# Tuning a minibinder against the protein component of ribonuclease P

The target was the protein component of a Bacillota ribonuclease P: MLAKRYRLTKRGSFAYVYKKGETARGKHFTLVFVRGKDAPRIGVSVGNKVGHAVVRNKLKRRIRAVIGSKIRAIKPCQAIVAAKKDAAGLTFAEVESEICSLIAKSNLAIDEKKD

The starting minibinder had 94 residues: QPPYLSRREGDRLFSEMFREMLAKNGLTLATFGLKPMSKKDMRRAFRVMTAYNLSRLDGEPFDVANGKQSLAEYLANPAAFAEDIEEDEDEDDQ

Predicted starting complex, target first:
């Protein structure tokens, strides 16, 4: 589950991230992101090519659950997790692994510590 | 530095970007009878814009001409695409 305060929800914010964001591409997801100073806000985009509404809603819920479990390890940003059509076939662990990899590729993982 | 936009600022930016996308494809809001856009039109425009961006990210052409999977098809039958994106637009309502 991803708390509402960590969700990217407004259409202007989606527009901004799509316009200005950098991309990190994976096999089943693409992460579009802009670094910021505020707590991370993550949106989810799942298109019709993924499947019918039940399939899409199940995938969205799974993506948010993965993000929610990792939210403390994500640097301030505004980001969108965009699912490719093949993403619906993944297990929870596979979704988790790829999203974590994309966060790391994007330099959004907090494992970078200051002394 | 990315701002967290106010509702009004975000809607203005979105509307501008949507019009820019239409213009790049030889279209205007008037082509679809969307001037001015209602709140329902903004939701439809957002779903279309998301489909456009997903196609762009996947490297697939976004067809806007008649008879293709396109902007015109989506705007003519938005129910077919009504649940493409989770969004919390309740915060945008007055």
């Amino acid at each position: 589950m991803l708390a509402k305060r960590y969700r990217l929800t407004k259409r202007g914010s989606f527009a901004y991230v799509y316009k200005k964001g950098e991309t990190a591409r994976g096999k089943h997801f693409t992460l579009v992101f802009v670094r910021g100073k505020d707590a991370p806000r993550i949106g989810v985009s799942v298109g019709n090519k993924v499947g019918h509404a039940v399939v899409r809603n199940k995938l969205k819920r799974r993506i948010r659950a993965v993000i929610g479990s990792k939210i403390r390890a994500i640097k301030p940003c505004q980001a969108i997790v965009a699912a490719k059509k093949d993403a619906a076939g993944l297990t929870f662990a596979e979704v988790e692994s790829e999203i974590c990899s994309l966060i790391a590729k994007s330099n959004l993982a907090i494992d970078e510590k200051k002394d | 530095q990315p701002p967290y936009l106010s509702r009004r600022e975000g809607d203005r930016l979105f509307s501008e970007m949507f019009r820019e996308m239409l213009a790049k494809n030889g279209l205007t809001l008037a082509t679809f009878g969307l001037k001015p856009m209602s709140k329902k039109d903004m939701r439809r425009a957002f779903r279309v814009m998301t489909a456009y961006n997903l196609s762009r990210l996947d490297g697939e052409p976004f067809d806007v001409a008649n008879g293709k999977q396109s902007l015109a098809e989506y705007l003519a039958n938005p129910a077919a695409f009504a649940e493409d994106i989770e969004e919390d637009e309740d915060e945008d309502d007055q």

The site was strongly basic. Target R11, F14, A15 and Y18 formed a helical patch facing binder helices 1 and 2, while target N48, R56, K60 and R64 lay toward helix 4 and the acidic tail. All structures were modelled, and every effect on binding described here was calculated, not measured.

## The termini and helix 4

Round 1, E83→D/E86→G, was predicted to be neutral. On helix 4, D83 traded a backbone hydrogen bond to target K60 for a salt bridge with target R56, while G86 gave up the tail's bridges to target R7 and R64. Gains and losses may have cancelled, and the starting design was kept.

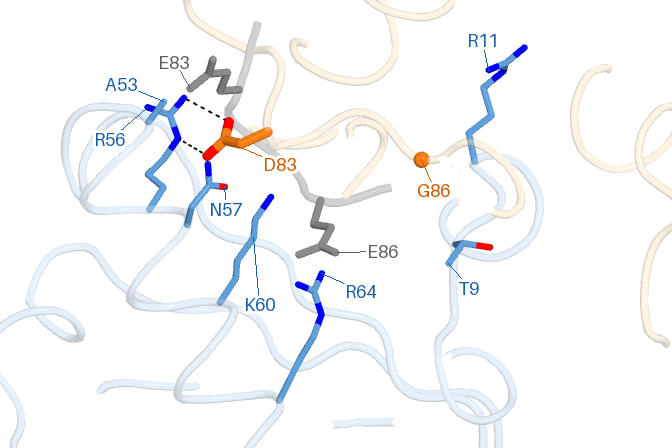
E83→D/E86→G near target R56, K60 and R64, with old side chains gray, new ones orange and target residues blue. These views use one predicted model apiece and draw its polar contacts as dashes; the text counts only contacts that most of the models share.

In round 2, P3→D/I85→L left predicted affinity about the same. Near the N-terminus, D3 lost the backbone hydrogen bond to target Q78 and approached the like charge of target D38. That may have offset the new packing of L85 against target R11 and F14. Neither was retained.

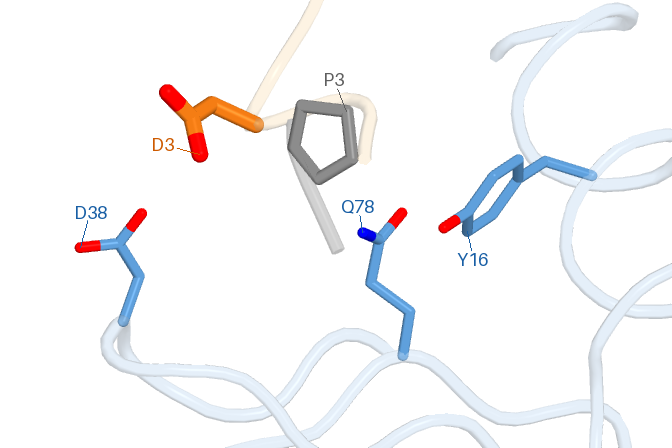
P3→D with target Y16, D38 and Q78.

Round 3, P2→F/F81→E, was expected neither to help nor to hurt, and was set aside. F2 kept the contact with target Y16 and added packing and a backbone hydrogen bond to target Q78, but on helix 4, E81 only grazed target N48, where the phenylalanine had rested.

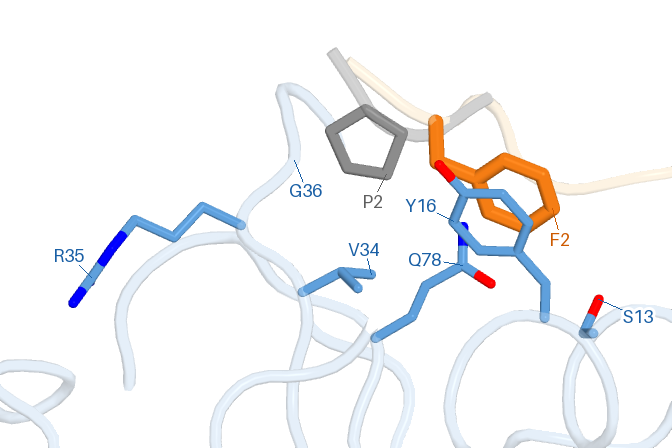
P2→F with target Y16 and Q78.

P2→Y/E83→Q, in round 4, was also predicted to be neutral and was dropped. Y2 exchanged packing on target Y16 for a backbone hydrogen bond to target Q78. Q83 left target K60 to lie against target G47 and hydrogen-bond to the backbone of N48.

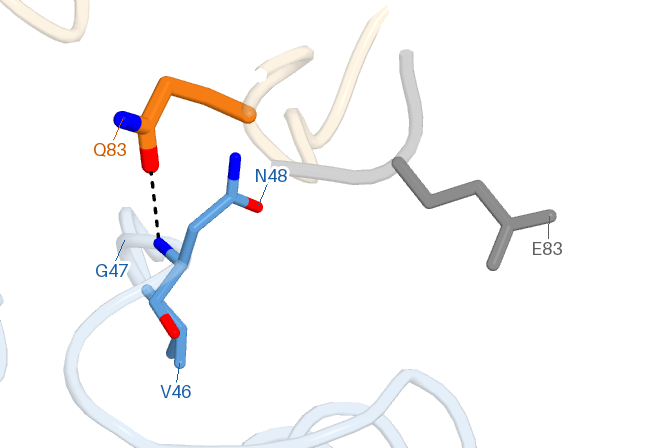
E83→Q beside target G47 and N48, with the old binder overlaid on the new pose.

## Helix 1 and the target's R11

Round 5, Q1→N/F14→M, was expected to reduce affinity and was discarded. Binder residue 1 went from no steady contact to merely brushing the target. On helix 1, F14 had packed against target R11 and A15, but methionine held only A15. A flat ring can cover an arginine side chain, so losing it was a plausible cause.

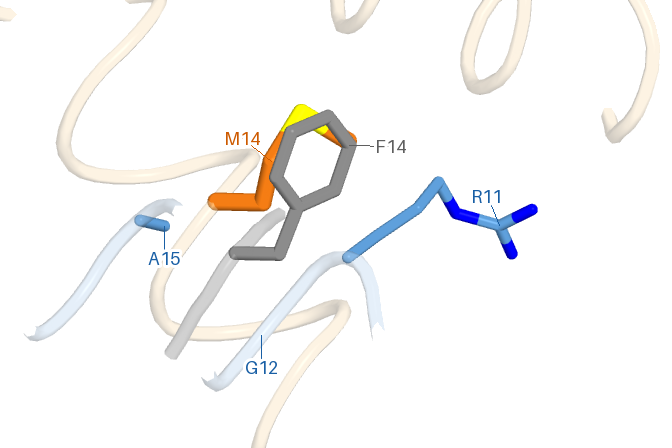
F14→M with target R11, G12 and A15.

## Helix 3, helix 4 and the basic face

With N66→D/I85→Y in round 6, predicted affinity increased greatly, and this became the best design so far. On helix 3, N66 had made no steady contact, whereas D66 hydrogen-bonded through its backbone to target N48. In the tail, I85 had only skimmed target V44 and K60, while Y85 packed on target T9. Binder E73 also gained a salt bridge with target R56, although binder E60 lost one with target K49. Extra negative charge and a broader side chain could both suit this surface, but their contributions could not be separated.

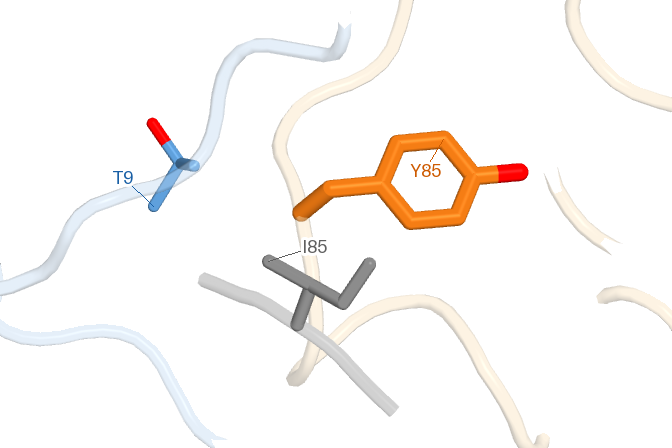
I85→Y against target T9, with the old binder overlaid on the new pose.

Round 7, E73→D/D84→S, was predicted to be deleterious and was not kept. The shorter D73 no longer reached target R56, S84 lost the aspartate's salt bridges to target K60 and R64, and the pose shifted. Removing ion pairs from both helices together probably loosened the hold on this face.

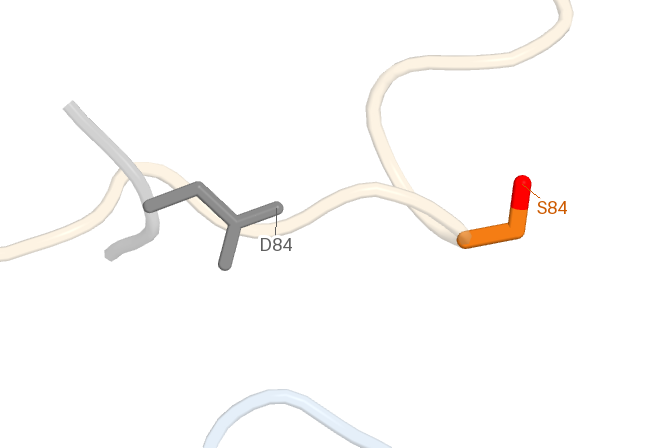
D84→S, with the old binder overlaid on the new pose and no target residue near enough to draw.

## The aromatic side chains and their partners

F14→L/Q69→N, in round 8, was expected to hurt badly. L14 still touched target R11 and A15, and N69 lost only a glancing contact with target N48, so the direct changes explained little. However, the pose moved, binder M42 left target R11, and the bridge from binder E73 to target R56 broke. The round 6 design stood.

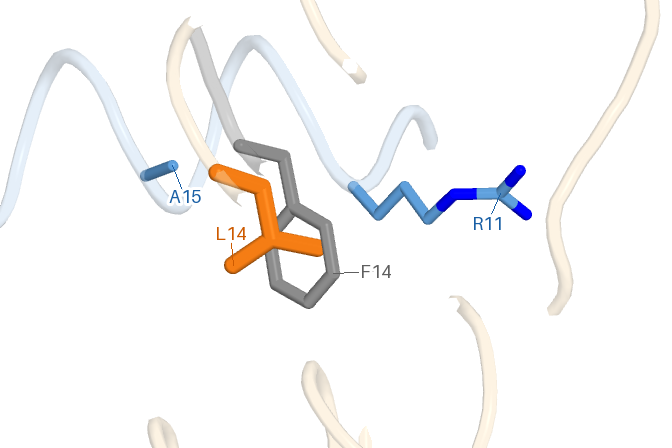
F14→L with target R11 and A15.

Predicted affinity fell sharply with F14→R/D84→F in round 9, and the pair was dropped. R14 still packed on target R11 and A15 but put a positive charge beside R11, which lost its contacts with binder D11 and M42. In a shifted pose, F84 exchanged the bridges to target K60 and R64 for backbone hydrogen bonds to target N48. Both substitutions made the binder less negative, probably a poor match here.

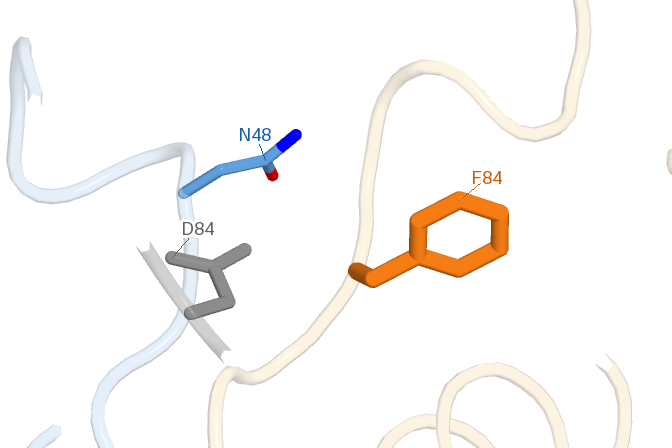
D84→F near target N48, with the old binder overlaid on the new pose.

Round 10, F14→L/Q69→E, was predicted to be strongly deleterious and was also discarded. L14 again kept both target neighbours, E69 found no steady partner, and binder M42 and E73 lost the same contacts as in round 8. The shared leucine was a suspect, but position 69 had changed both times too.

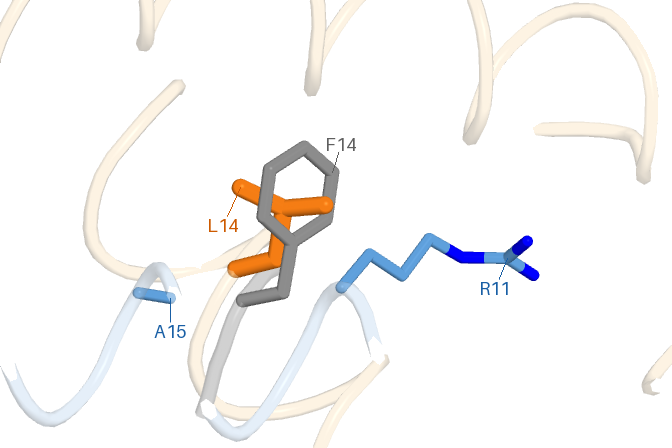
F14→L beside target R11 and A15.

In round 11, F46→Y/Q69→I was expected to reduce affinity greatly and was not carried forward. On helix 2, F46 had packed against target R11 and F14. Tyrosine kept only R11, perhaps because its hydroxyl fitted poorly there. I69 lost the light touch on target N48, and the pose shifted, breaking the bridges from binder E73 to target R56 and from binder D84 to target K60.

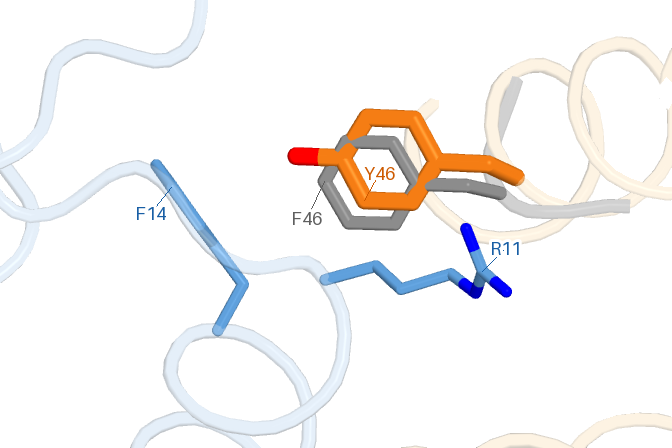
F46→Y with target R11 and F14.

Round 12, M42→Y/D84→W, made little predicted difference and was not adopted. On helix 2, Y42 packed on target R11 as methionine had. W84 gave up both salt bridges but lay across target V44, K60, R61 and R64. The broad indole may have compensated by covering those long side chains, which F84 had not done.

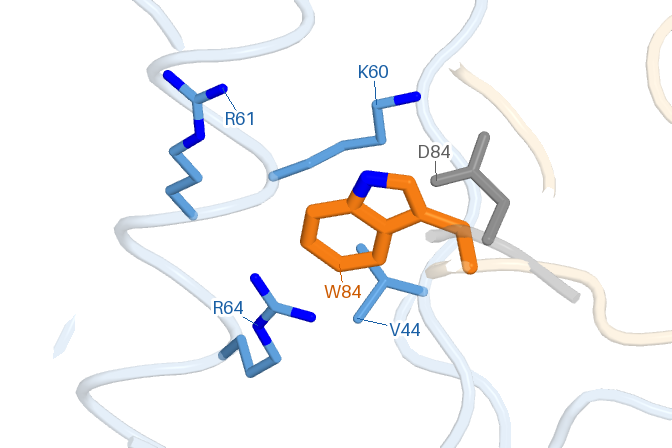
D84→W against target V44, K60, R61 and R64.

R56→D/D93→F, in round 13, was expected to hurt severely and was dropped. Binder R56, on helix 2, had hydrogen-bonded to the backbone of target Y18. D56 still bonded to that residue, but the pose shifted, and binder N53 and L54 came off target Y18 and A82. Tail position 93 had no steady contact before or after, so disturbance of helix 2 seemed the likelier cause, though lost tail charge could have mattered.

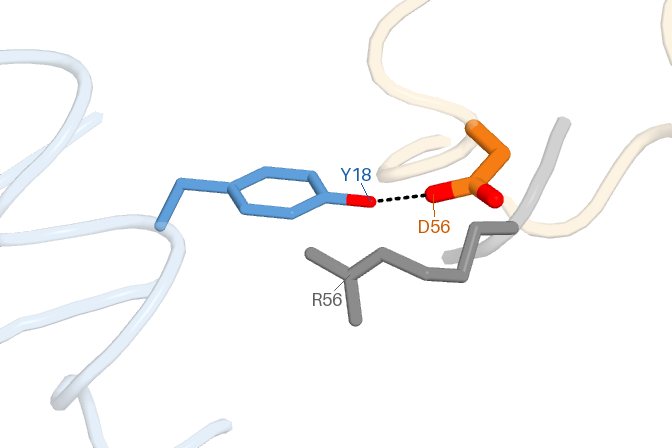
R56→D with target Y18.

## Around the target's N48, R56 and K60

Round 14, E73→R/D88→G, was predicted to be neutral and was not kept. R73 replaced the salt bridge to target R56 with a like-charge approach, but packed against and hydrogen-bonded to target N48, which may have compensated. G88 lost the tail's bridge to target R11. Neither ion pair appeared indispensable.

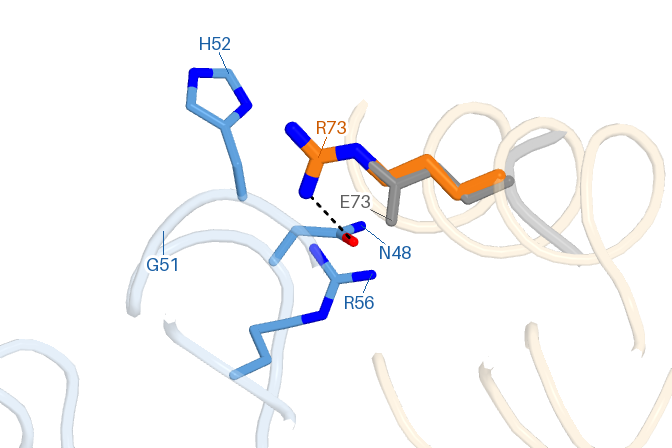
E73→R with target N48 and R56.

With D66→N/Y85→V in round 15, predicted affinity decreased steeply. N66 lost the backbone hydrogen bond to target N48, the small V85 left target T9 and only brushed target K60, and the pose shifted. This roughly undid round 6, again without separating the two positions, so D66 and Y85 stayed.

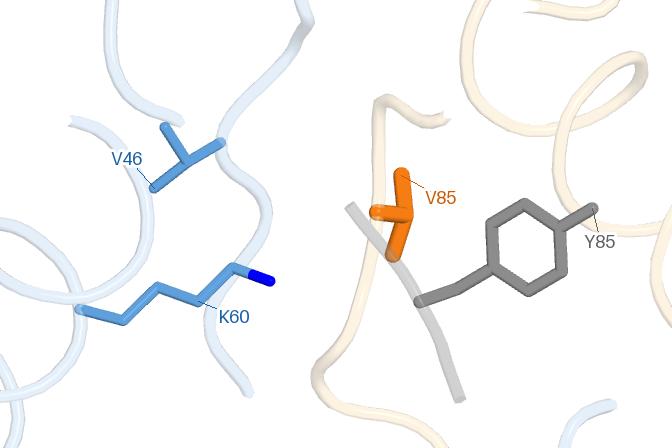
Y85→V near target V46 and K60, with the old binder overlaid on the new pose.

Round 16, F14→N/D84→S, was expected to reduce affinity and was discarded. N14 replaced the ring's packing on target R11 and A15 with a hydrogen bond to the R11 backbone, and binder M42 again lost that arginine. S84 offered a hydrogen bond to target R64 in place of two salt bridges. Small polar groups seemed poor replacements for broad packing and ion pairs.

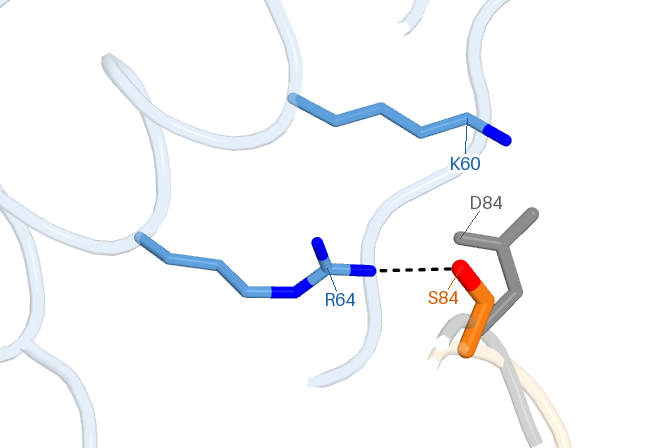
D84→S with target K60 and R64.

In round 17, Q69→A/A80→E was predicted to be beneficial, and both substitutions were kept. A69 grazed target N48 much as glutamine had. On helix 4, A80 had scarcely reached target N57, whereas E80 packed on target A53 and N57 and formed a salt bridge with target R56. Its length and charge offered the likeliest explanation, though it was never tested alone.

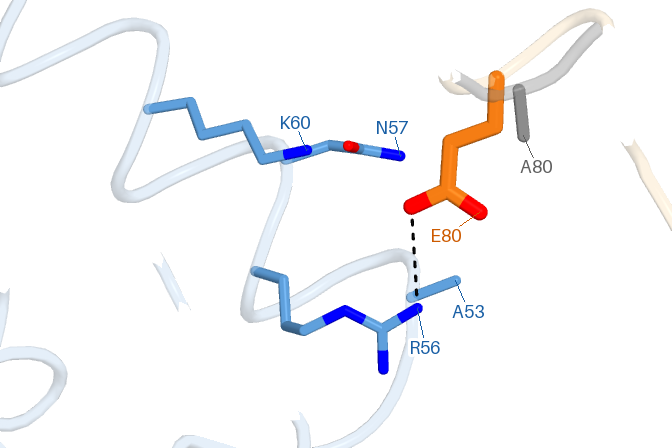
A80→E with target A53, R56, N57 and K60.

## What the target wants

The best design overall carried N66→D/Q69→A/A80→E/I85→Y. Its predicted affinity was far above that of the start, and its interface was modelled with confidence.

Its sequence was: QPPYLSRREGDRLFSEMFREMLAKNGLTLATFGLKPMSKKDMRRAFRVMTAYNLSRLDGEPFDVADGKASLAEYLANPAEFAEDYEEDEDEDDQ

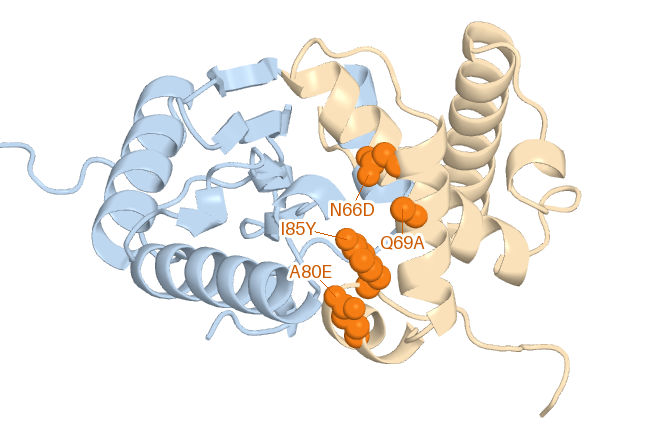
The final complex, with the target pale blue, the binder pale orange and side chains that differ from the start as orange spheres.

The predictions favored a nonpolar surface against target R11, F14 and A15, built from binder F14, F46 and M42, with tyrosine tolerated at 42 and binder D11 pairing with the arginine. Every design that replaced binder F14 fared worse, although each carried a second substitution. They also favored keeping binder R56 and the seating of helix 2 against target Y18.

On the basic face, the predictions favored acids long enough to reach their partners: binder E73 and E80 for target R56, and binder D84 for target K60 and R64, where tryptophan was also tolerated. Binder D66 and the large aromatic Y85 were favored together, and in the final model they packed on target K49 and F14, respectively. The models argued against a small neutral residue at binder position 84, a positive charge at 14 or a hydroxyl on the ring at 46, while extra contacts from the N-terminus brought no predicted gain.